Biochemist: Which surface of the target, bacterial NADH-quinone oxidoreductase subunit 2, does this 63-residue minibinder cover?

The target sequence is MSELSSNAKKVIEDHIGRYPSKQAVTLPALHIVQEETGCVSNRAMKEIAEILGLSPAQIHDTMSFYGFFRTEEDPVGKVRVWICRSLPCMLRGGEELLAELCERWGVQPGGTTADGQITLELAECLGACDGAPCMLVNDELSLRVDADEVEKQVRGNG

The starting binder is GGLQPLRDMLEHARFLKAEGKIYKARAEFFQAAAKARARIKNDPEALAEYYRIYEDFVREFLQ

Predicted complex (target, then binder):
Amino acid sequence: MSELSSNAKKVIEDHIGRYPSKQAVTLPALHIVQEETGCVSNRAMKEIAEILGLSPAQIHDTMSFYGFFRTEEDPVGKVRVWICRSLPCMLRGGEELLAELCERWGVQPGGTTADGQITLELAECLGACDGAPCMLVNDELSLRVDADEVEKQVRGNG
Amino acid sequence: GGLQPLRDMLEHARFLKAEGKIYKARAEFFQAAAKARARIKNDPEALAEYYRIYEDFVREFLQ
């Protein structure tokens, strides 16, 4: 039985003409699958390989290089929060923010809450240090955040 | 080679920027760059290529 929905296959196929090669489409294809199901399973990797005319080993190598992709055993939460750990952000309260979120949520960086709702990540830099401490909630930038504001945004999305 | 994932990420970052997702592009590129940089050992040509890709990203995405 196919793991990928018809829509996911269609969206992946639409990317083929927009990238310089089918190998380059592997990265967005992995994102599309993970956004749909929370992870990239072995079966999903085989399906991506079929669509792109690549081997499953090529898909696996791309998946394992990046730090973004999760297997079935550790799916990403419905909300993914990236806390910027650049030096300016850490000096302006980012370290304290990170510590408080870890405490509130019972996770370490890279971890997902026990209820499967929130994944906490570290971003090397967002290029928004004038607004430190900054973060991404899924794809949305937030500036000068504190733990209460983060909680409000994350709970309001889900 | 070893830098193809970073070149692929630069192309994807351009796609993300075109969708208005520049901060996502920054977060993903810098993580991929850190991983790529860690894999380069005593290879001046690879290091030069790494810095070309990195500099292109900075010029295009951070100004």

Structural biologist: Two binder helices lie across a patch of helices, loops and strands. The first meets the target around Tyr19, Leu27 and Tyr66, while the second runs from the target's Leu141 past Leu126 and Phe68 to Phe65. All structures and binding effects here are computed predictions, so experiments might show something different.

Biochemist: The first step is E28D, in the binder's second helix. What happens?

Structural biologist: It gives a predicted loss, so the starting design remains the parent, the best design so far. Binder Glu28 hydrogen-bonds to target His31 and rests against target Phe68. Aspartate keeps the charge and the Phe68 contact but loses the hydrogen bond, probably because it is one carbon shorter. Nearby polar contacts shift too, and binder Lys24 loses its salt bridge to target Glu35.

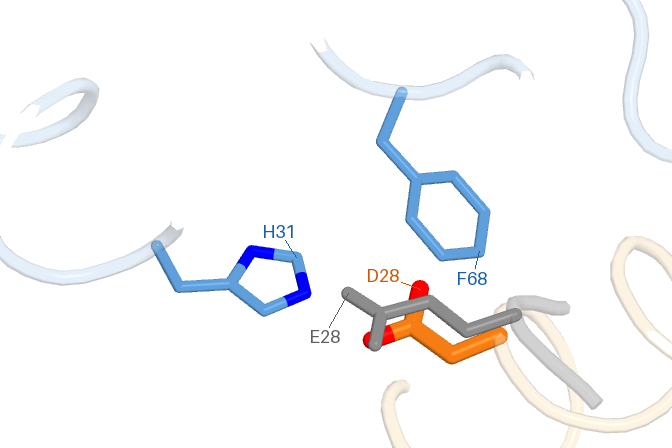
E28D beside target His31 and Phe68, with the old side chain gray, the new one orange and target residues blue. Each close-up shows one of several predicted models, with close polar atoms joined by dashes; the discussion ignores those that don't recur across predictions.

Biochemist: What about F15S, in the first helix?

Structural biologist: Predicted binding is about the same, and the parent stays. Binder Phe15 lies against target His15, Arg18 and Tyr19, whereas serine only grazes Tyr19. Giving up so much contact without a penalty suggests the ring contributes little on this fairly polar patch.

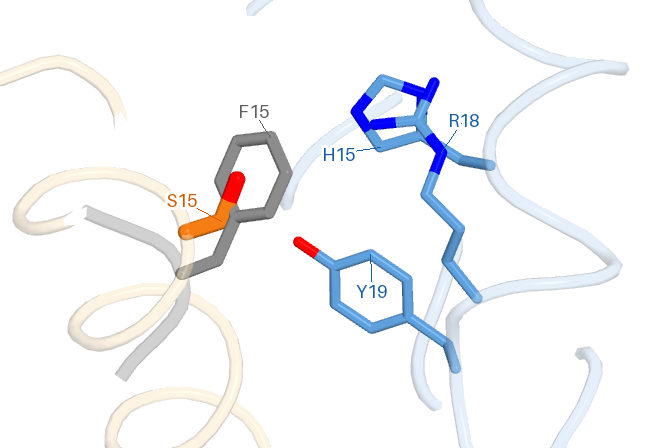
F15S with target His15, Arg18 and Tyr19.

Biochemist: And Q31S, in the second helix?

Structural biologist: There is no clear predicted change, so it is not kept. Binder Gln31 hydrogen-bonds to the backbone of target Gly67 and touches both Gly67 and Phe68. Serine retains only the Phe68 contact, so that backbone bond appears dispensable.

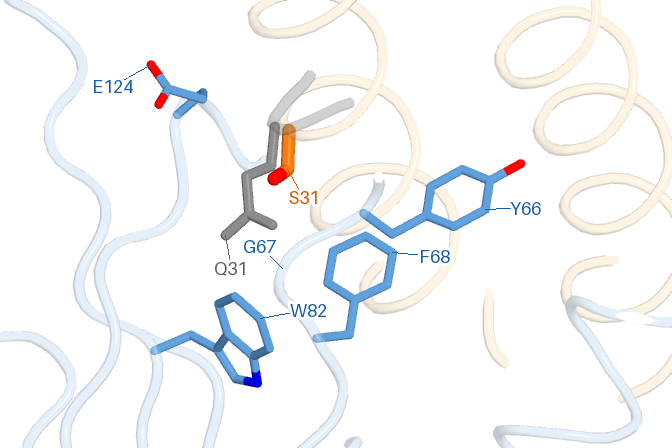
Q31S with target Tyr66, Gly67, Phe68, Trp82 and Glu124.

Biochemist: How does F15E fare?

Structural biologist: This mutation is predicted to boost binding, and it enters the parent. Where phenylalanine offered only packing, binder Glu15 hydrogen-bonds to target His15 and Tyr19 while still lying against that histidine. A carboxylate plausibly suits these hydrogen-bond donors better than a bare ring does. Elsewhere, binder Ala27 gains contact with target Trp82.

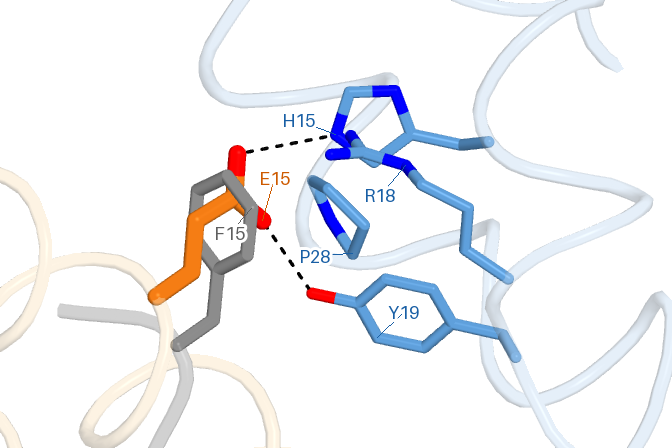
F15E with target His15, Arg18, Tyr19 and Pro28.

Biochemist: What does R39D do, toward the end of the second helix?

Structural biologist: It leaves predicted binding essentially unchanged and is set aside. Binder Arg39 leans on target Phe65, which the shorter aspartate hardly reaches. Since even a charge reversal is tolerated, this position seems peripheral.

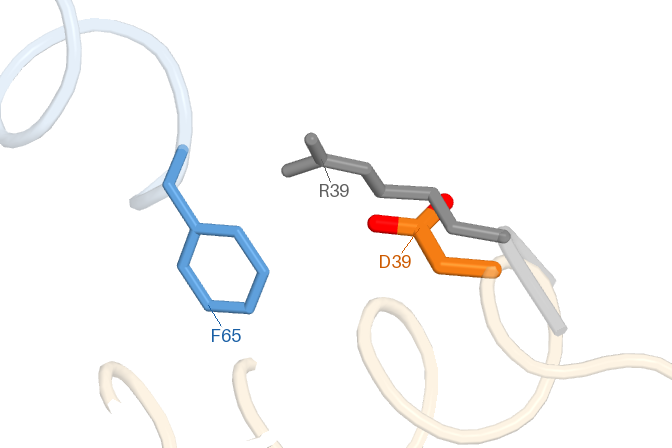
R39D beside target Phe65.

Biochemist: The next step pairs P5Y with E11A, both in the first helix. What is the result?

Structural biologist: The pair makes a better predicted binder, and both mutations carry forward. Binder Pro5 touches target Phe65 and makes a backbone hydrogen bond to Tyr66. Tyrosine keeps those interactions and also packs against target Thr62 and Tyr66, while binder position 11 touches target Tyr19 before and after. The broader aromatic packing is an appealing explanation, but this step cannot separate the two mutations.

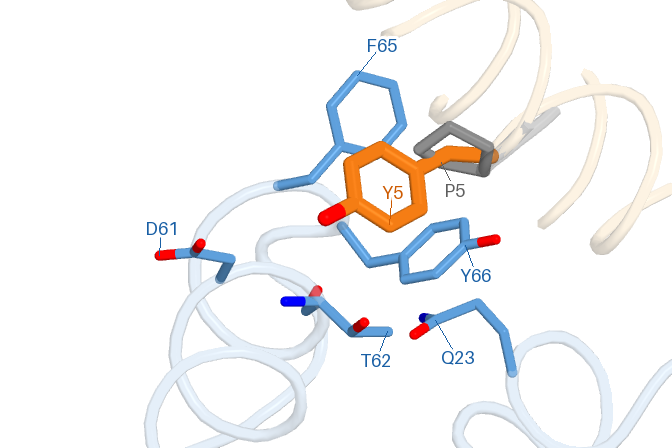
P5Y with target Gln23, Asp61, Thr62, Phe65 and Tyr66.

Biochemist: What about D8Y with R26M, one in each helix?

Structural biologist: Predicted binding holds about level, and neither is kept. Binder Tyr8 adds target Gln23 to the Ala24 contact that aspartate makes. Binder Met26 lies against target Leu126 and Gly127 but cannot make arginine's hydrogen bonds to their backbone. The effects might cancel, or both might be small.

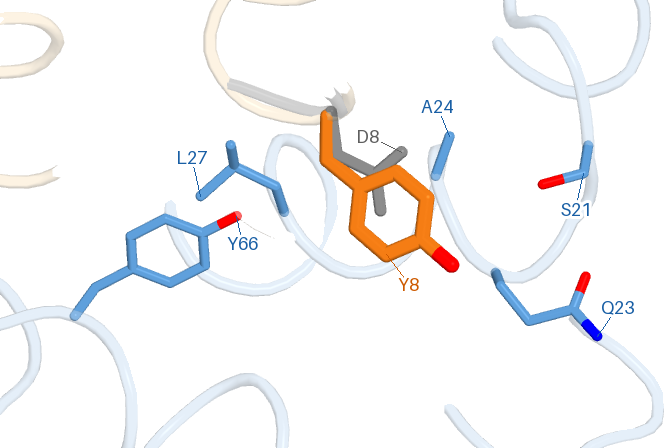
D8Y with target Ser21, Gln23, Ala24, Leu27 and Tyr66.

Biochemist: And R26F together with E28S?

Structural biologist: Predicted binding is weaker, so the parent stands. Binder Phe26 contacts target Leu126 and Gly127 without bonding to their backbone, and binder Ser28 keeps target Phe68 but loses the hydrogen bond to His31. A new salt bridge from binder Glu15 to target Arg18 apparently does not compensate. Since the previous step tolerates losing the arginine, suspicion falls on position 28, though phenylalanine may have its own cost.

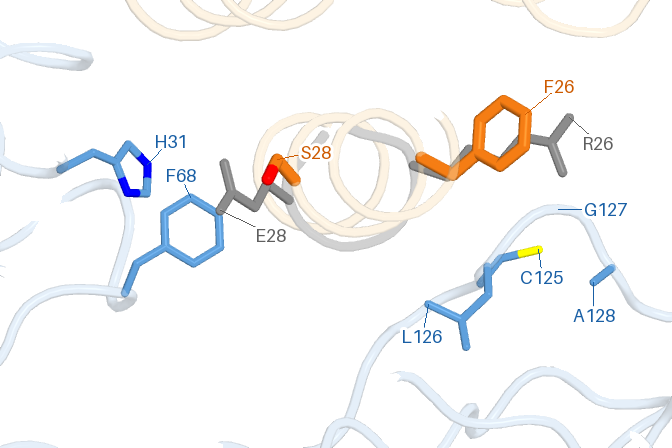
R26F and E28S with target His31, Phe68 and the loop from Cys125 to Ala128.

Biochemist: What if those positions take R26Q and E28T?

Structural biologist: That is also a predicted loss, and both are dropped. Binder Gln26 preserves the hydrogen bond to target Leu126 but not the one to Gly127. Binder Thr28 touches target Phe68 without bonding to His31. Aspartate, serine and threonine all miss that histidine, and all appear in poorer predicted binders, which suggests glutamate's reach matters.

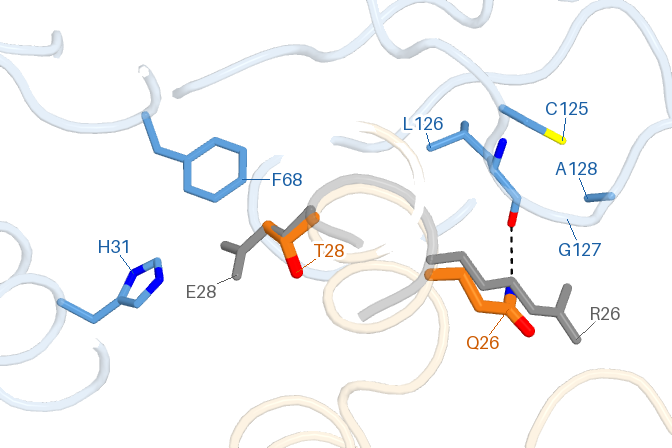
R26Q and E28T with target His31, Phe68, Leu126 and Gly127.

Biochemist: How does Y5D compare with the parent?

Structural biologist: It is predicted to diminish binding, so binder Tyr5 stays. Aspartate retains the contact with target Phe65 and the backbone hydrogen bond to Tyr66, but gives up the packing against Thr62 and Tyr66. This single mutation supports a role for the ring, although placing a charge beside an aromatic patch may also be costly.

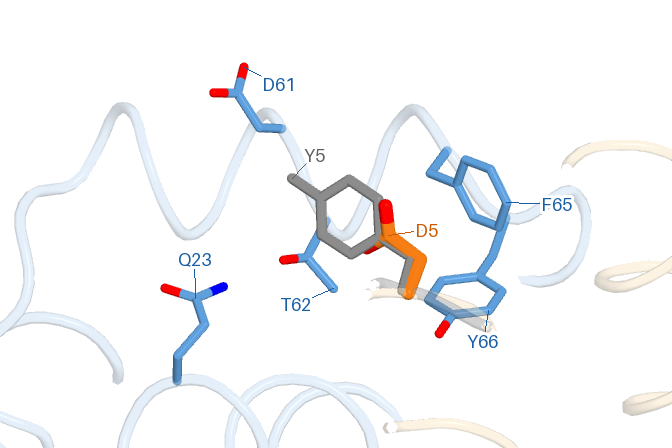
Y5D with target Gln23, Asp61, Thr62, Phe65 and Tyr66.

Biochemist: What happens with K21N, in the loop between the helices?

Structural biologist: The prediction hardly moves, and the parent is retained. Binder Lys21 forms a salt bridge with target Asp139, whereas asparagine finds no lasting contact. Binder Lys24 now packs against Asp139, which may cushion the change. Salt bridges near solvent also often contribute little.

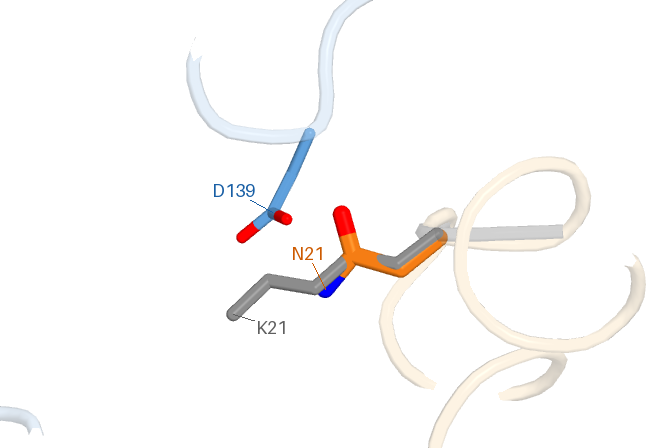
K21N beside target Asp139.

Biochemist: And E15S, back in the first helix?

Structural biologist: Predicted binding is comparable, so binder Glu15 remains. Glutamate hydrogen-bonds to target His15 and Tyr19, and serine here bonds to Arg18 and Tyr19 instead. In the earlier F15S step, on a different parent, serine makes neither bond and only matches phenylalanine. Hydrogen bonding to this patch may therefore matter more than charge, though the contacts do not explain why serine behaves differently in the two settings.

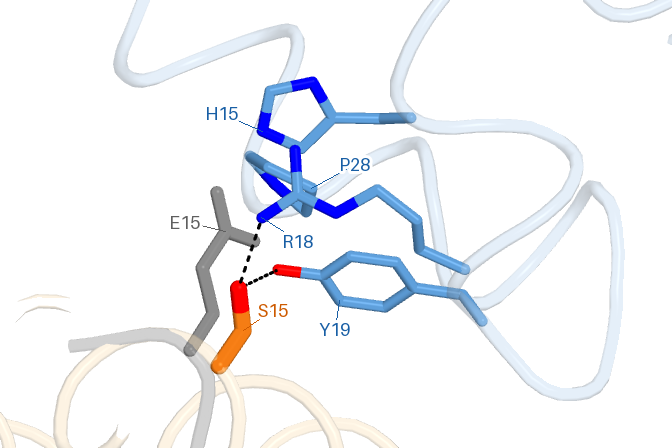
E15S with target His15, Arg18, Tyr19 and Pro28.

Biochemist: One helical turn away, what does H12Y do?

Structural biologist: It brings a predicted gain and becomes part of the parent. Binder His12 hydrogen-bonds to target Tyr19 and sits against Tyr19, Leu27, Pro28 and His31. Tyrosine keeps the last three and loses the Tyr19 interactions. Its larger ring may fit that largely nonpolar surface more snugly, but the contacts alone do not account for the gain.

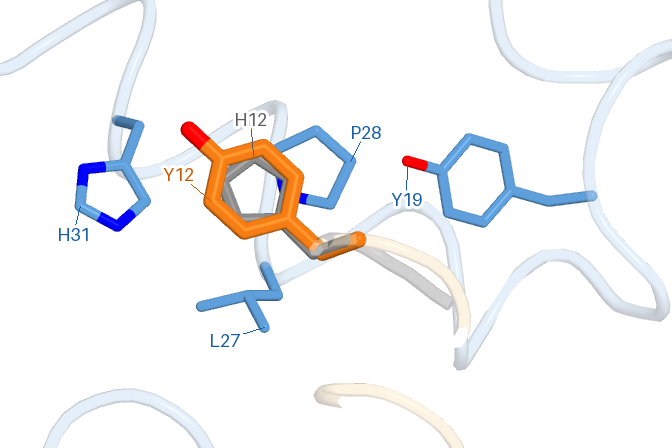
H12Y with target Tyr19, Leu27, Pro28 and His31.

Biochemist: What comes of A27L, in the second helix?

Structural biologist: Predicted binding stays much the same, and the mutation is not adopted. Binder Ala27 only brushes the target, while leucine settles against target Trp82, Ala123, Leu126 and Leu136. Meanwhile binder Arg26 and Lys35 lose hydrogen bonds to the target backbone, and binder Gln31 gains one. Those shifts may offset the added packing.

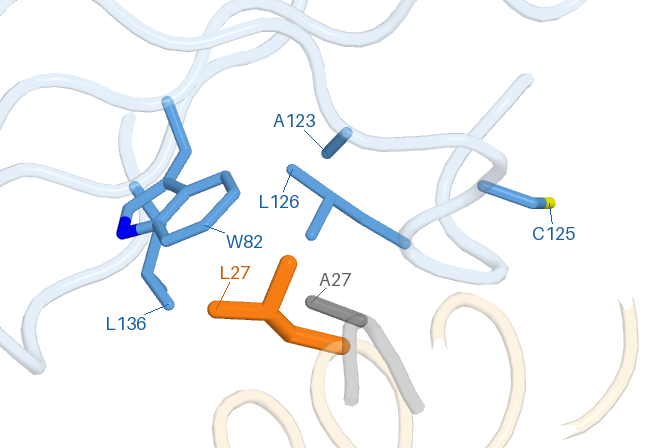
A27L with target Trp82, Ala123, Cys125, Leu126 and Leu136.

Biochemist: And A36W, farther along that helix?

Structural biologist: That design is a poorer predicted binder, so alanine stays. Binder Ala36 scarcely reaches target Phe65, and tryptophan makes fuller contact with it. Other contacts appear along the helix, while binder Glu15 stops packing against target His15. The bulky ring might shift how the binder sits, but the contacts give no clear cause.

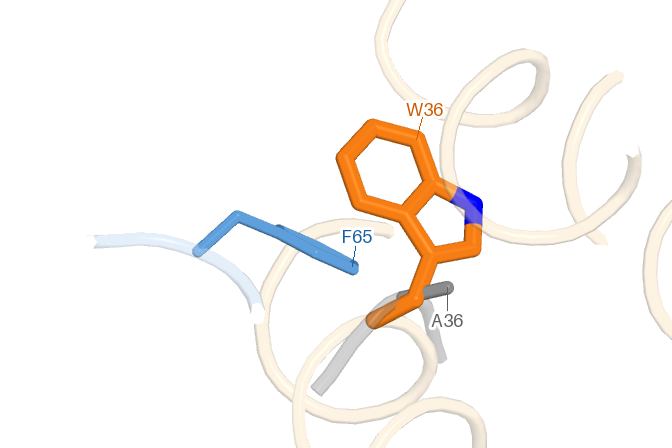
A36W beside target Phe65.

Biochemist: How about F30L, in the same helix?

Structural biologist: It is roughly neutral for predicted binding, leaving the parent in place. Both side chains rest on target Cys125, so a smaller hydrophobic residue seems adequate. Nearby, binder Gln31 gains a hydrogen bond to the backbone of target Glu124, as binder Arg26 loses its bond to target Leu126.

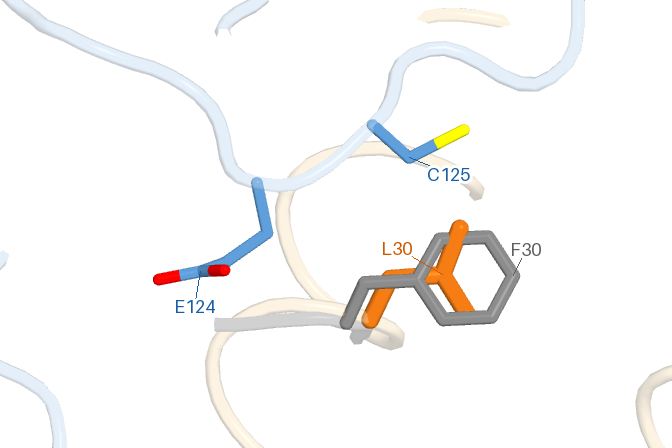
F30L with target Glu124 and Cys125.

Biochemist: Which design is best overall?

Structural biologist: The one carrying P5Y, E11A, H12Y and F15E. Its predicted binding is far stronger than the starting design's, and its interface is modelled with confidence.

Its sequence is GGLQYLRDMLAYARELKAEGKIYKARAEFFQAAAKARARIKNDPEALAEYYRIYEDFVREFLQ

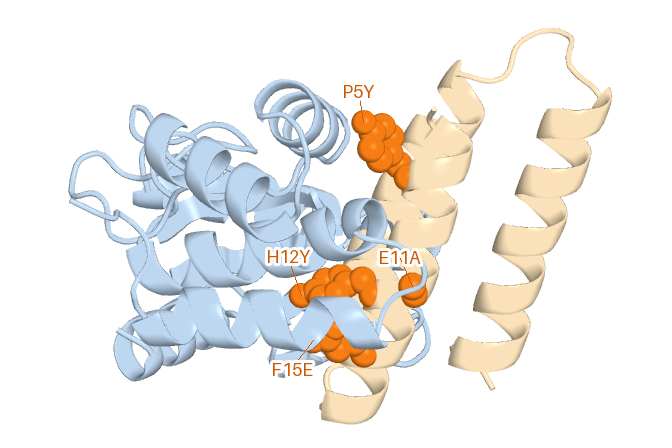
The whole final complex, with the target pale blue, the binder pale orange and side chains that differ from the start as orange spheres.

Biochemist: So what does this target want from a binder?

Structural biologist: On the binder's first helix, the predictions favor tyrosine at position 5, against target Thr62, Phe65 and Tyr66, and tyrosine at 12, against target Leu27, Pro28 and His31. Position 15 suits a hydrogen-bonding side chain such as glutamate, facing target His15 and Tyr19. Binder Ala11 is carried along, but its own contribution is unknown.

On the second helix, they favor glutamate at 28, long enough to reach target His31. Binder positions 21, 27, 30, 31 and 39 tolerate the substitutions tried, without a predicted gain. The predictions argue against shorter side chains at 28, aspartate at 5 and tryptophan at 36, and against assuming that more contact means stronger binding.